The starting design was a 90-residue minibinder modelled against the His-Xaa-Ser system protein HxsD from Serratia marcescens, or possibly one domain of it.

Target sequence: MWQKKILKERCSEWVIRSSLYWITAYTRWKLDEDELNWVITFDVFTEESQFEFERLLNDYKIRESLQRQTGQVRASIIDNVLNSIDKRLAE

Starting binder sequence: SAESLKEAAKDFEKNFEQNLKKRDKILKQAQKAYEENVKEAGSGDSPPMKETKQLIDATEAELKFLQKLLKAIMKIYKEEIEEEEEKEAQ

Here is the predicted structure of the unmutated complex.
Amino acid sequence: MWQKKILKERCSEWVIRSSLYWITAYTRWKLDEDELNWVITFDVFTEESQFEFERLLNDYKIRESLQRQTGQVRASIIDNVLNSIDKRLAE
Amino acid sequence: SAESLKEAAKDFEKNFEQNLKKRDKILKQAQKAYEENVKEAGSGDSPPMKETKQLIDATEAELKFLQKLLKAIMKIYKEEIEEEEEKEAQ
Repeated sequence: MWQKKILKERCSEWVIRSSLYWITAYTRWKLDEDELNWVITFDVFTEESQFEFERLLNDYKIRESLQRQTGQVRASIIDNVLNSIDKRLAE
Repeated sequence: SAESLKEAAKDFEKNFEQNLKKRDKILKQAQKAYEENVKEAGSGDSPPMKETKQLIDATEAELKFLQKLLKAIMKIYKEEIEEEEEKEAQ
């Protein structure tokens, strides 16, 4: 049995759960939390599983950051286009 | 008025270009992070990493589309401004 704590500030719940999904193939796990951390308990946590989990965390952070930030920019572009159209129709 | 249309086009282009720059920066940061993760993993062959690469590639394709969209909208503005200028000259 092995326990790992990850600051909530560093990883969202979505990143943690998405990563843990793949870890199911290696070991049983349990996800808990305290005030500041995600608290993950693994039945078996080998060096291979540890390396794989860290890689998955990094990968899902890339996806989350890319989707979130591009979504914000996309919304701004859409607003810009719609405001341009509304301004022209009002004249 | 033609002057009103010119001002709107200028504001639109400026705002659109600022958003394109933000999106390009986001894309480049994601590409760099992905390349670093691939280097540490030794390959990008795992299914989750392949999916992330596909998302990055789709993001790049969307940026290219948005650049073409800007050009198309600015062409429409140009034509409308020219029409309004002709009306004002008569």

All structures and binding outcomes here were computed, and none came from an experiment.

The binder laid two helices along a helical face of the target. On its first helix, Phe12, Phe16, Asn19, Arg23, Ile26, Ala30 and Ala33 followed the target's surface from Ser84 back to Ile62. At the start of its second helix, Pro48 rested against the target's Trp22 and Leu56, and Thr52 hydrogen-bonded to the target's Asp59 and Arg63. Binder glutamates 51, 62 and 80 formed salt bridges with target arginines 63, 74 and 88, respectively. This design was the first parent sequence, meaning the best so far, from which a mutant was made and against which it was judged.

## Mutant 1: Glu62 to Leu

The Glu62 to Leu mutant was predicted to bind less tightly than the parent sequence. On the binder's second helix, leucine lay against the target's Arg74 and Ile77 but could not replace the salt bridge to Arg74. The pose also shifted: the binder's Ser4 and Phe12 lost their hold on the target's Glu91 and Asn80, while its Phe16 and Arg23 found new contacts. The missing charge pair was a plausible cause, though hard to separate from that movement. Glutamate stayed.

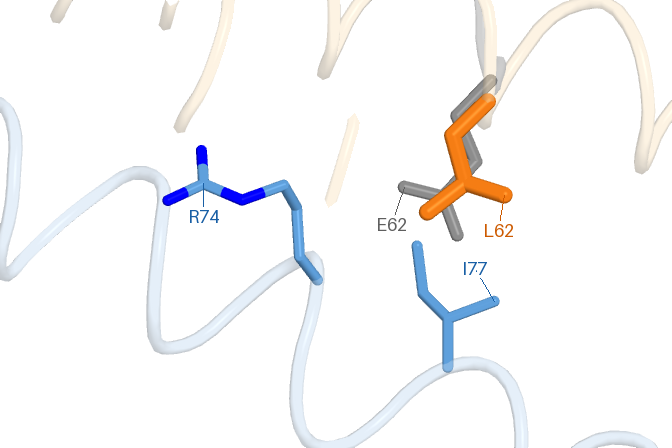
Binder Glu62 to Leu near target Arg74 and Ile77, with the old binder laid onto the new pose, the old side chain gray, the new one orange and target residues blue. In every panel, a dashed line is a polar contact in that particular model; the text goes by what most predictions agree on, which may be fewer bonds.

## Mutant 2: Asn15 to Thr

Changing Asn15 to Thr was likely beneficial for binding, according to the prediction. On the binder's first helix, asparagine had only grazed the target's Asn80, whereas threonine settled against it. The backbone hydrogen bond involving that target residue passed from the binder's Phe12 to Phe16, and the binder's Pro47 met the target's Trp22. The gain could have come from removing asparagine or from these small adjustments as much as from threonine's own contact. This mutant became the parent sequence.

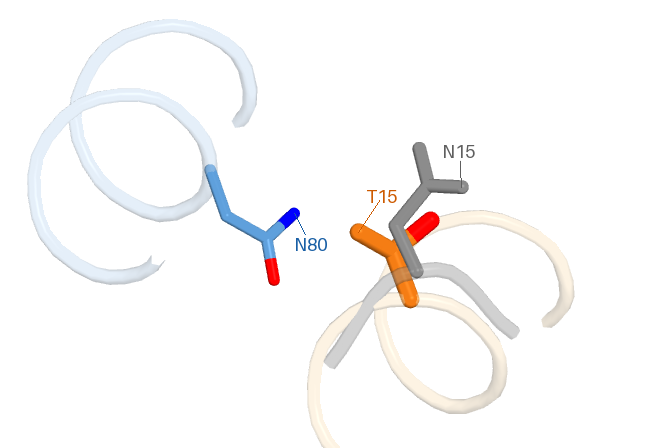
Binder Asn15 to Thr beside target Asn80.

## Mutant 3: Thr52 to Tyr

With Tyr in place of Thr52, the binder was predicted to fall far short of the parent sequence. Threonine's small hydroxyl-bearing side chain had hydrogen-bonded to the target's Asp59 and Arg63. Tyrosine lay against the target's Ile62, Arg63 and Leu66 and kept neither bond. The binder also lost the backbone hydrogen bond between its Pro48 and the target's Arg63, and the contact between its Thr59 and the target's Leu66. The ring was probably too large for this close polar fit, and threonine was retained.

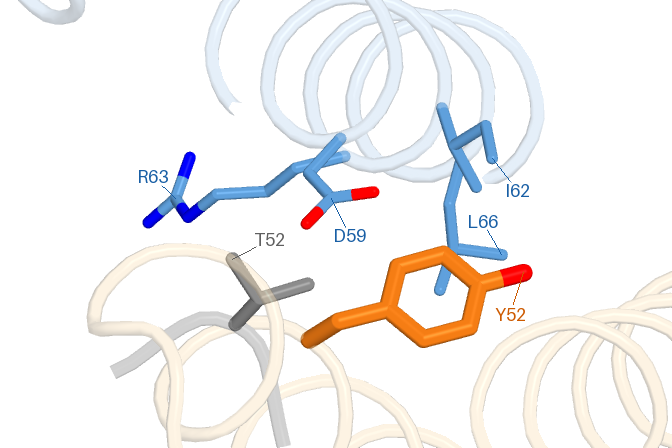
Binder Thr52 to Tyr among target Asp59, Ile62, Arg63 and Leu66.

## Mutant 4: Asn19 to Lys

The Asn19 to Lys mutant was expected to bind much less tightly than the parent sequence. Asparagine, on the first helix, had nestled against the target's Val73 and Ile77. Lysine kept Ile77 and hydrogen-bonded to the target's Ser76, but it left Val73, and the backbone bond between the binder's Phe16 and the target's Asn80 disappeared. A long, charged side chain seemed a poor match for this hydrophobic patch, even with a new hydrogen bond. The change was dropped.

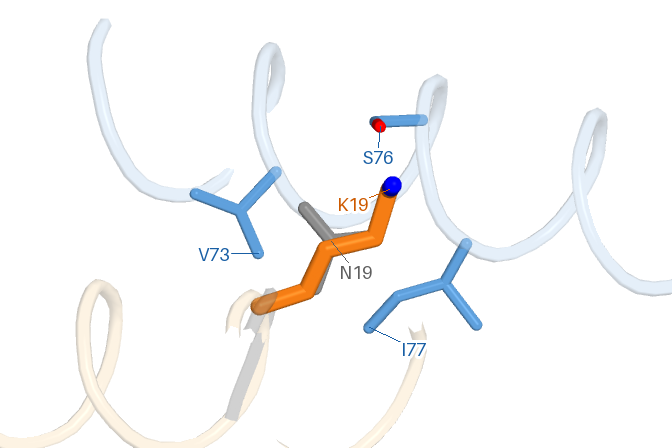
Binder Asn19 to Lys near target Val73, Ser76 and Ile77.

## Mutant 5: Met49 to Tyr

Met49 to Tyr was predicted to benefit binding. In the parent sequence, this methionine near the start of the second helix just brushed the target's Asp59. Tyrosine rested against the target's Arg55 and Asp59 and hydrogen-bonded to its Glu52, while the binder's Asn37 gained a hydrogen bond to the target's Asn58. A broad ring with a polar tip probably suited this patch, offering surface to the charged side chains and a donor to a carboxylate. Tyr49 joined Thr15 in the parent sequence.

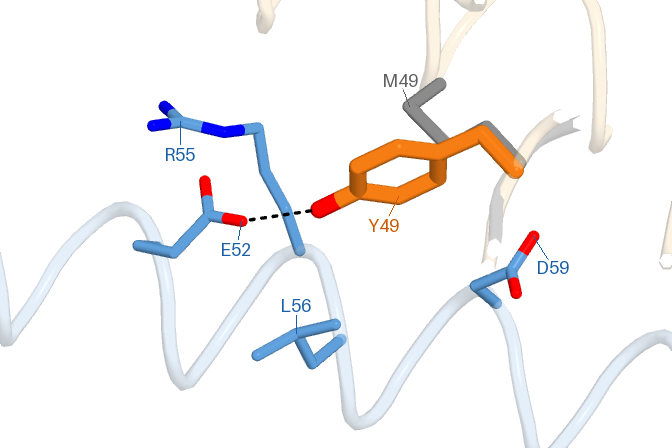
Binder Met49 to Tyr among target Glu52, Arg55, Leu56 and Asp59.

## Mutant 6: Tyr49 to Arg

With Tyr49 changed to Arg, the binder underperformed the parent sequence in the prediction. The ring's contacts and its hydrogen bond to the target's Glu52 vanished, as did the bond from the binder's Asn37 to the target's Asn58. Despite the acidic residues nearby, arginine ended up close to the target's Arg55, so repulsion may have added to the cost of losing the ring. Tyrosine remained.

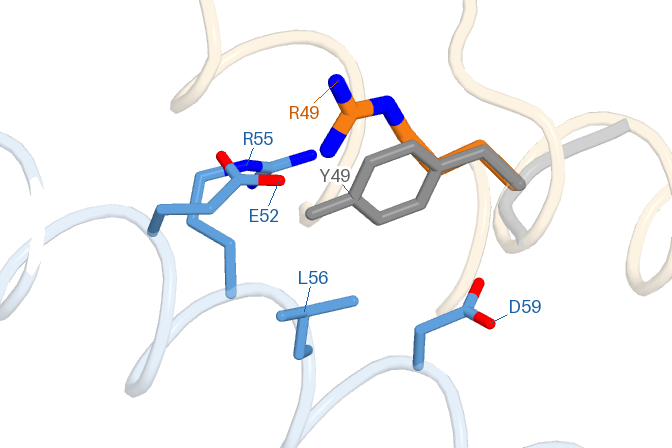
Binder Tyr49 to Arg among target Glu52, Arg55, Leu56 and Asp59.

## Mutant 7: Arg23 to Phe

The Arg23 to Phe mutant was predicted to bind more tightly than the parent sequence. Midway along the first helix, arginine had touched the target's Thr70 while holding its positive charge near the target's Arg74. Phenylalanine kept Thr70 and also covered the target's Val73. The binder's Ile26 reached Thr70 too, and the backbone bond with the target's Asn80 returned from the binder's Phe16 to Phe12. Relief of repulsion and better hydrophobic coverage may both have helped. Phe23 was carried forward with Thr15 and Tyr49.

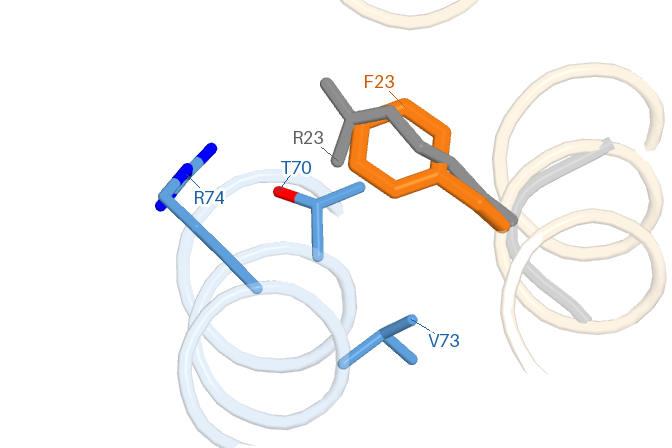
Binder Arg23 to Phe near target Thr70, Val73 and Arg74.

## Mutant 8: Leu66 to Gln

Changing the binder's Leu66 to Gln was likely neutral for predicted binding. Glutamine leaned on the target's Ile77 from the second helix just as leucine had, and the binder's Ile73 picked up a contact with the target's Val81. Glutamine's methylene groups may have supplied all the nonpolar surface needed here. With no clear gain, leucine stayed.

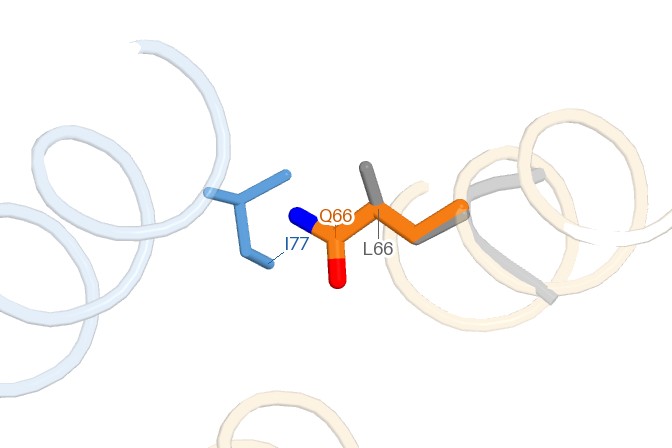
Binder Leu66 to Gln beside target Ile77.

## Mutant 9: Glu40 to Lys

With Lys replacing Glu40, the binder was computed to match the parent sequence. Both side chains, late in the first helix, made only glancing contact with the target's Arg55. Reversing a charge near an arginine can be costly, but this position was apparently too peripheral for it to matter. The change was not kept.

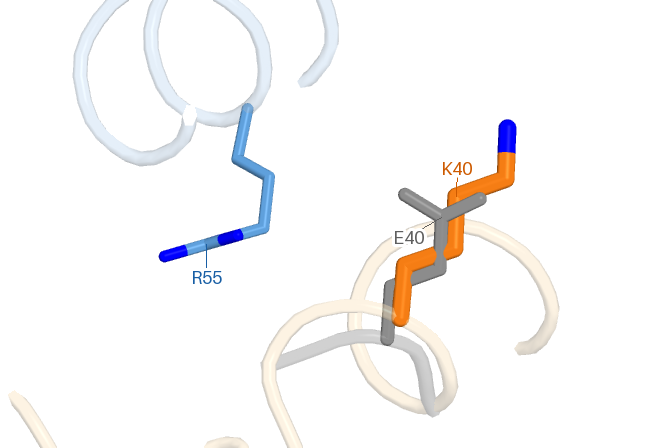
Binder Glu40 to Lys near target Arg55.

## Mutant 10: Glu80 to Asn

The Glu80 to Asn mutant was expected to bind about as well as the parent sequence. The shorter, uncharged side chain gave up the salt bridge to the target's Arg88 and scarcely reached it. The backbone bond between the binder's Phe12 and the target's Asn80 also lapsed. This salt bridge at the end of the site seemed to contribute little, perhaps because water competed for both charges. The parent sequence was unchanged.

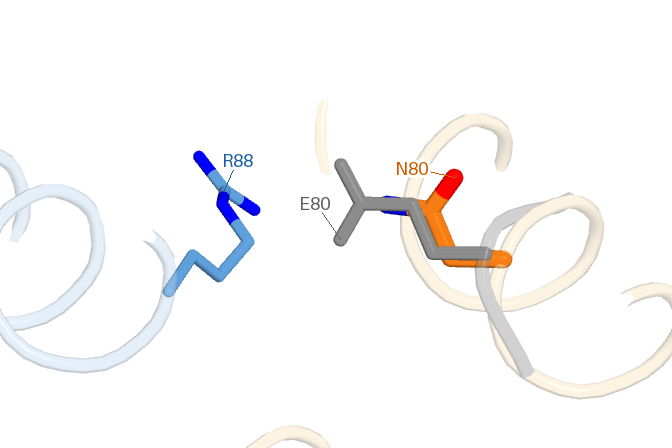
Binder Glu80 to Asn near target Arg88.

## Mutant 11: Asn37 to Tyr

Asn37 to Tyr was predicted to be detrimental to binding. From the first helix, asparagine had lain against the target's Arg55 and hydrogen-bonded to both that residue's backbone and the target's Asn58. Tyrosine preserved the interactions with Arg55 but merely touched Asn58. The compact amide probably fitted these polar partners better than a bulky ring did, and it was retained.

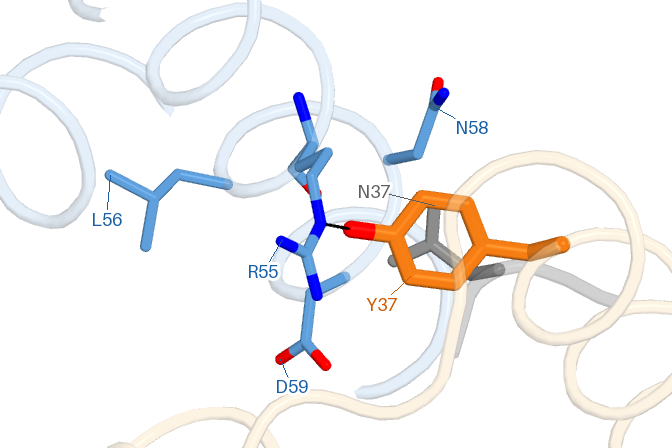
Binder Asn37 to Tyr among target Arg55, Leu56, Asn58 and Asp59.

## Mutant 12: Glu80 to Tyr

With Tyr in place of Glu80, the binder drew level with the parent sequence in the prediction. The ring lay against the target's Arg88 in place of the salt bridge, while the binder's Tyr77 lost its own contact with that arginine. One aromatic contact thus replaced another, and again the charge pair appeared dispensable. Glutamate was left in place.

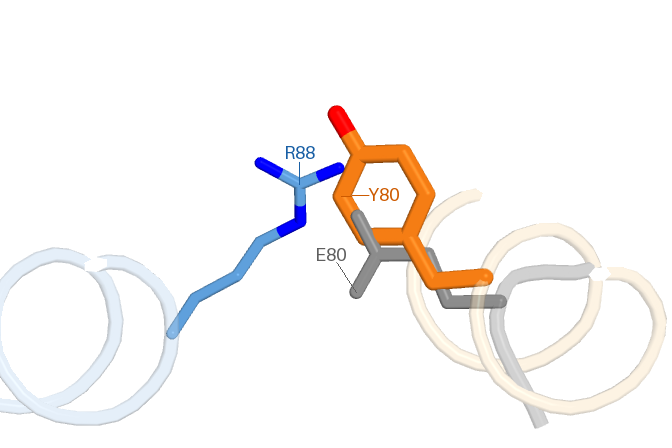
Binder Glu80 to Tyr beside target Arg88.

## Mutant 13: Leu66 to Phe

The binder's Leu66 to Phe mutant was predicted to bind as well as the parent sequence. The larger ring still met the target's Ile77. As with glutamine, the binder's Ile73 reached the target's Val81, and this time the backbone bond with the target's Asn80 moved from the binder's Phe12 to Phe16. There seemed to be room for extra bulk but no reward for it, so the change was set aside.

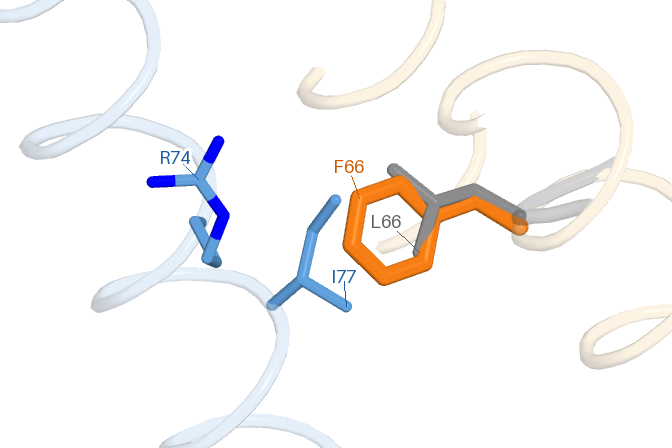
Binder Leu66 to Phe near target Arg74 and Ile77.

## Mutant 14: Leu66 to Met

Changing the binder's Leu66 to Met was also expected to be neutral. The flexible methionine maintained the contact with the target's Ile77, and the rest of the interface held steady. Together with glutamine and phenylalanine, it suggested that this contact demanded little in shape or polarity. Leucine remained.

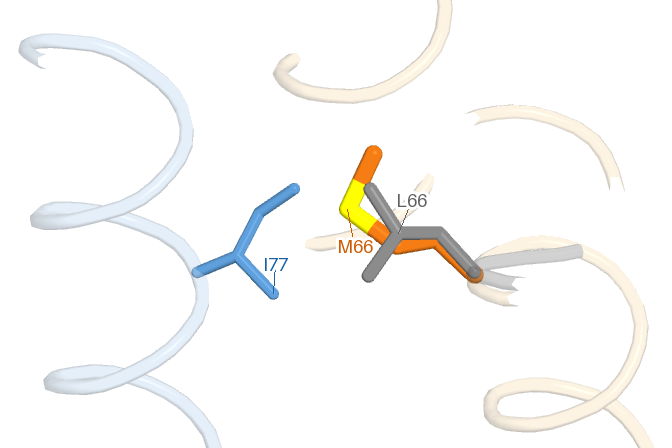
Binder Leu66 to Met beside target Ile77.

## Mutant 15: Glu80 to Leu

With Glu80 changed to Leu, the binder was computed to match the parent sequence. Leucine traded the salt bridge for a nonpolar contact with the target's Arg88, and the binder's Tyr77 again lost touch with that arginine. Since amide, aromatic and aliphatic replacements all fared alike, the position appeared broadly tolerant. The parent sequence stood.

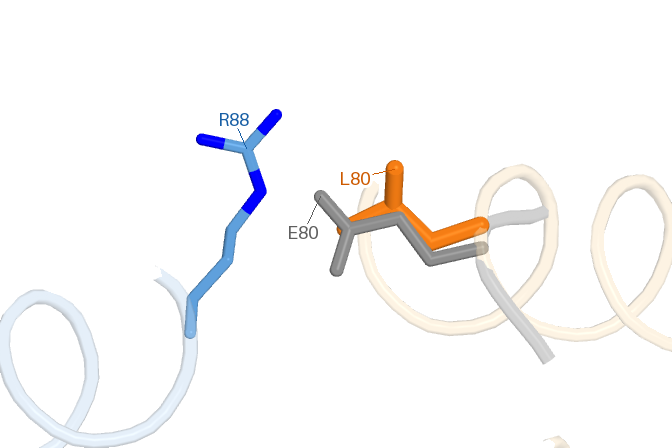
Binder Glu80 to Leu beside target Arg88.

## Mutant 16: Thr15 to Gly

The Thr15 to Gly mutant was predicted to bind about as tightly as the parent sequence. Glycine hardly reached the target's Asn80. The binder's Phe12 lost its backbone bond with that residue, and the binder's Asn37 no longer lay against the target's Arg55. Threonine's contact was therefore dispensable in this background, and the contacts did not explain its earlier advantage over asparagine. Threonine was kept.

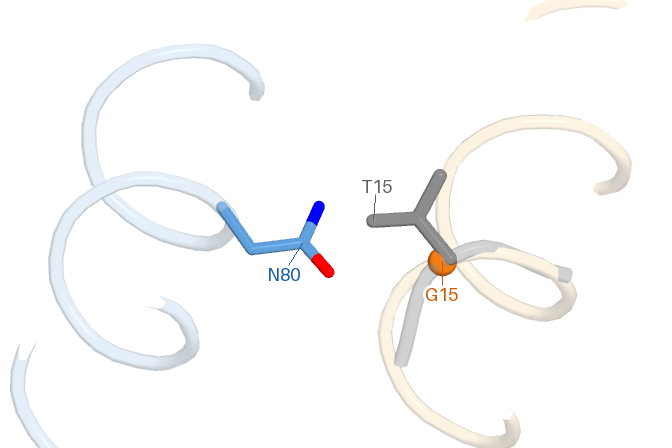
Binder Thr15 to Gly near target Asn80.

## Mutant 17: Ile56 to Val

Changing the binder's Ile56 to Val was likely neutral, as modelled. On the second helix, isoleucine had only skimmed the target's Ile62 and Leu66, and valine, one carbon smaller, skimmed Leu66 alone. There was probably little contact to lose, and the change was not adopted.

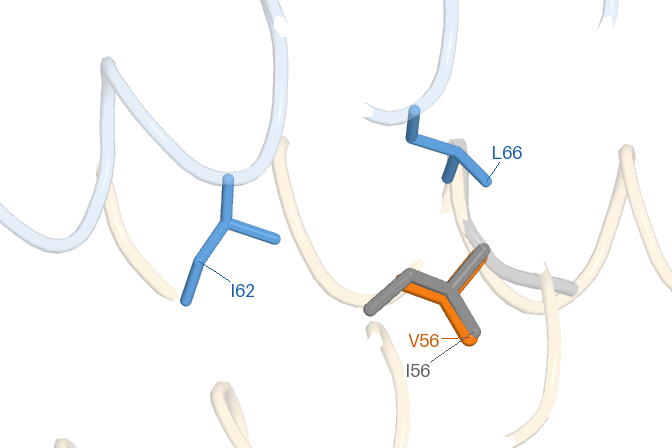
Binder Ile56 to Val near target Ile62 and Leu66.

## The final design and what the target favored

The best design was mutant 7, which combined Asn15 to Thr, Met49 to Tyr and Arg23 to Phe. It was predicted to bind far better than the starting design, with a confidently modelled interface.

Final binder sequence: SAESLKEAAKDFEKTFEQNLKKFDKILKQAQKAYEENVKEAGSGDSPPYKETKQLIDATEAELKFLQKLLKAIMKIYKEEIEEEEEKEAQ

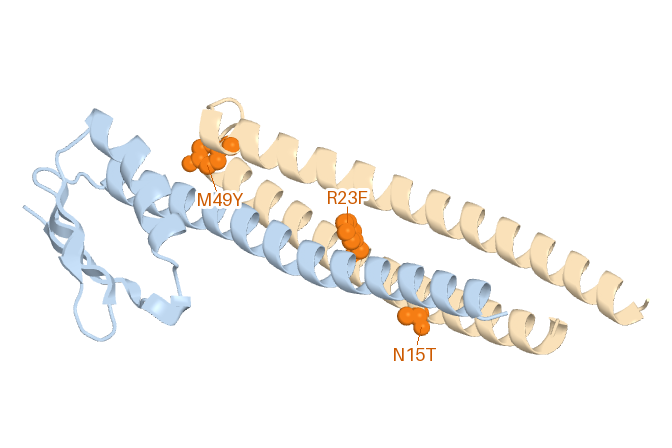
The whole final complex, with the target pale blue, the binder pale orange and the side chains that differ from the start as orange spheres.

Around the target's Glu52, Arg55, Asn58, Asp59 and Arg63, the predictions favored well-fitted hydrogen-bonding side chains: on the binder, tyrosine at 49, a small threonine at 52 and asparagine at 37. Along the target's Thr70, Val73 and Ile77, they favored uncharged residues, with an aromatic ring at binder position 23 and a compact asparagine at 19. Glutamate at binder position 62, opposite the target's Arg74, was also worth keeping. The binder's Phe12, Phe16, Pro48, Glu51 and Leu55 contributed further contacts, but their importance was untested.

Binder positions 40, 56, 66 and 80 tolerated every replacement tried, and at 15 threonine improved on asparagine although glycine later did as well. The predictions argued against tyrosine at binder positions 37 and 52, lysine at 19, and trading the salt bridge at 62 for leucine. They also disfavored positive charge at binder positions 23 and 49, where it approached the target's own arginines.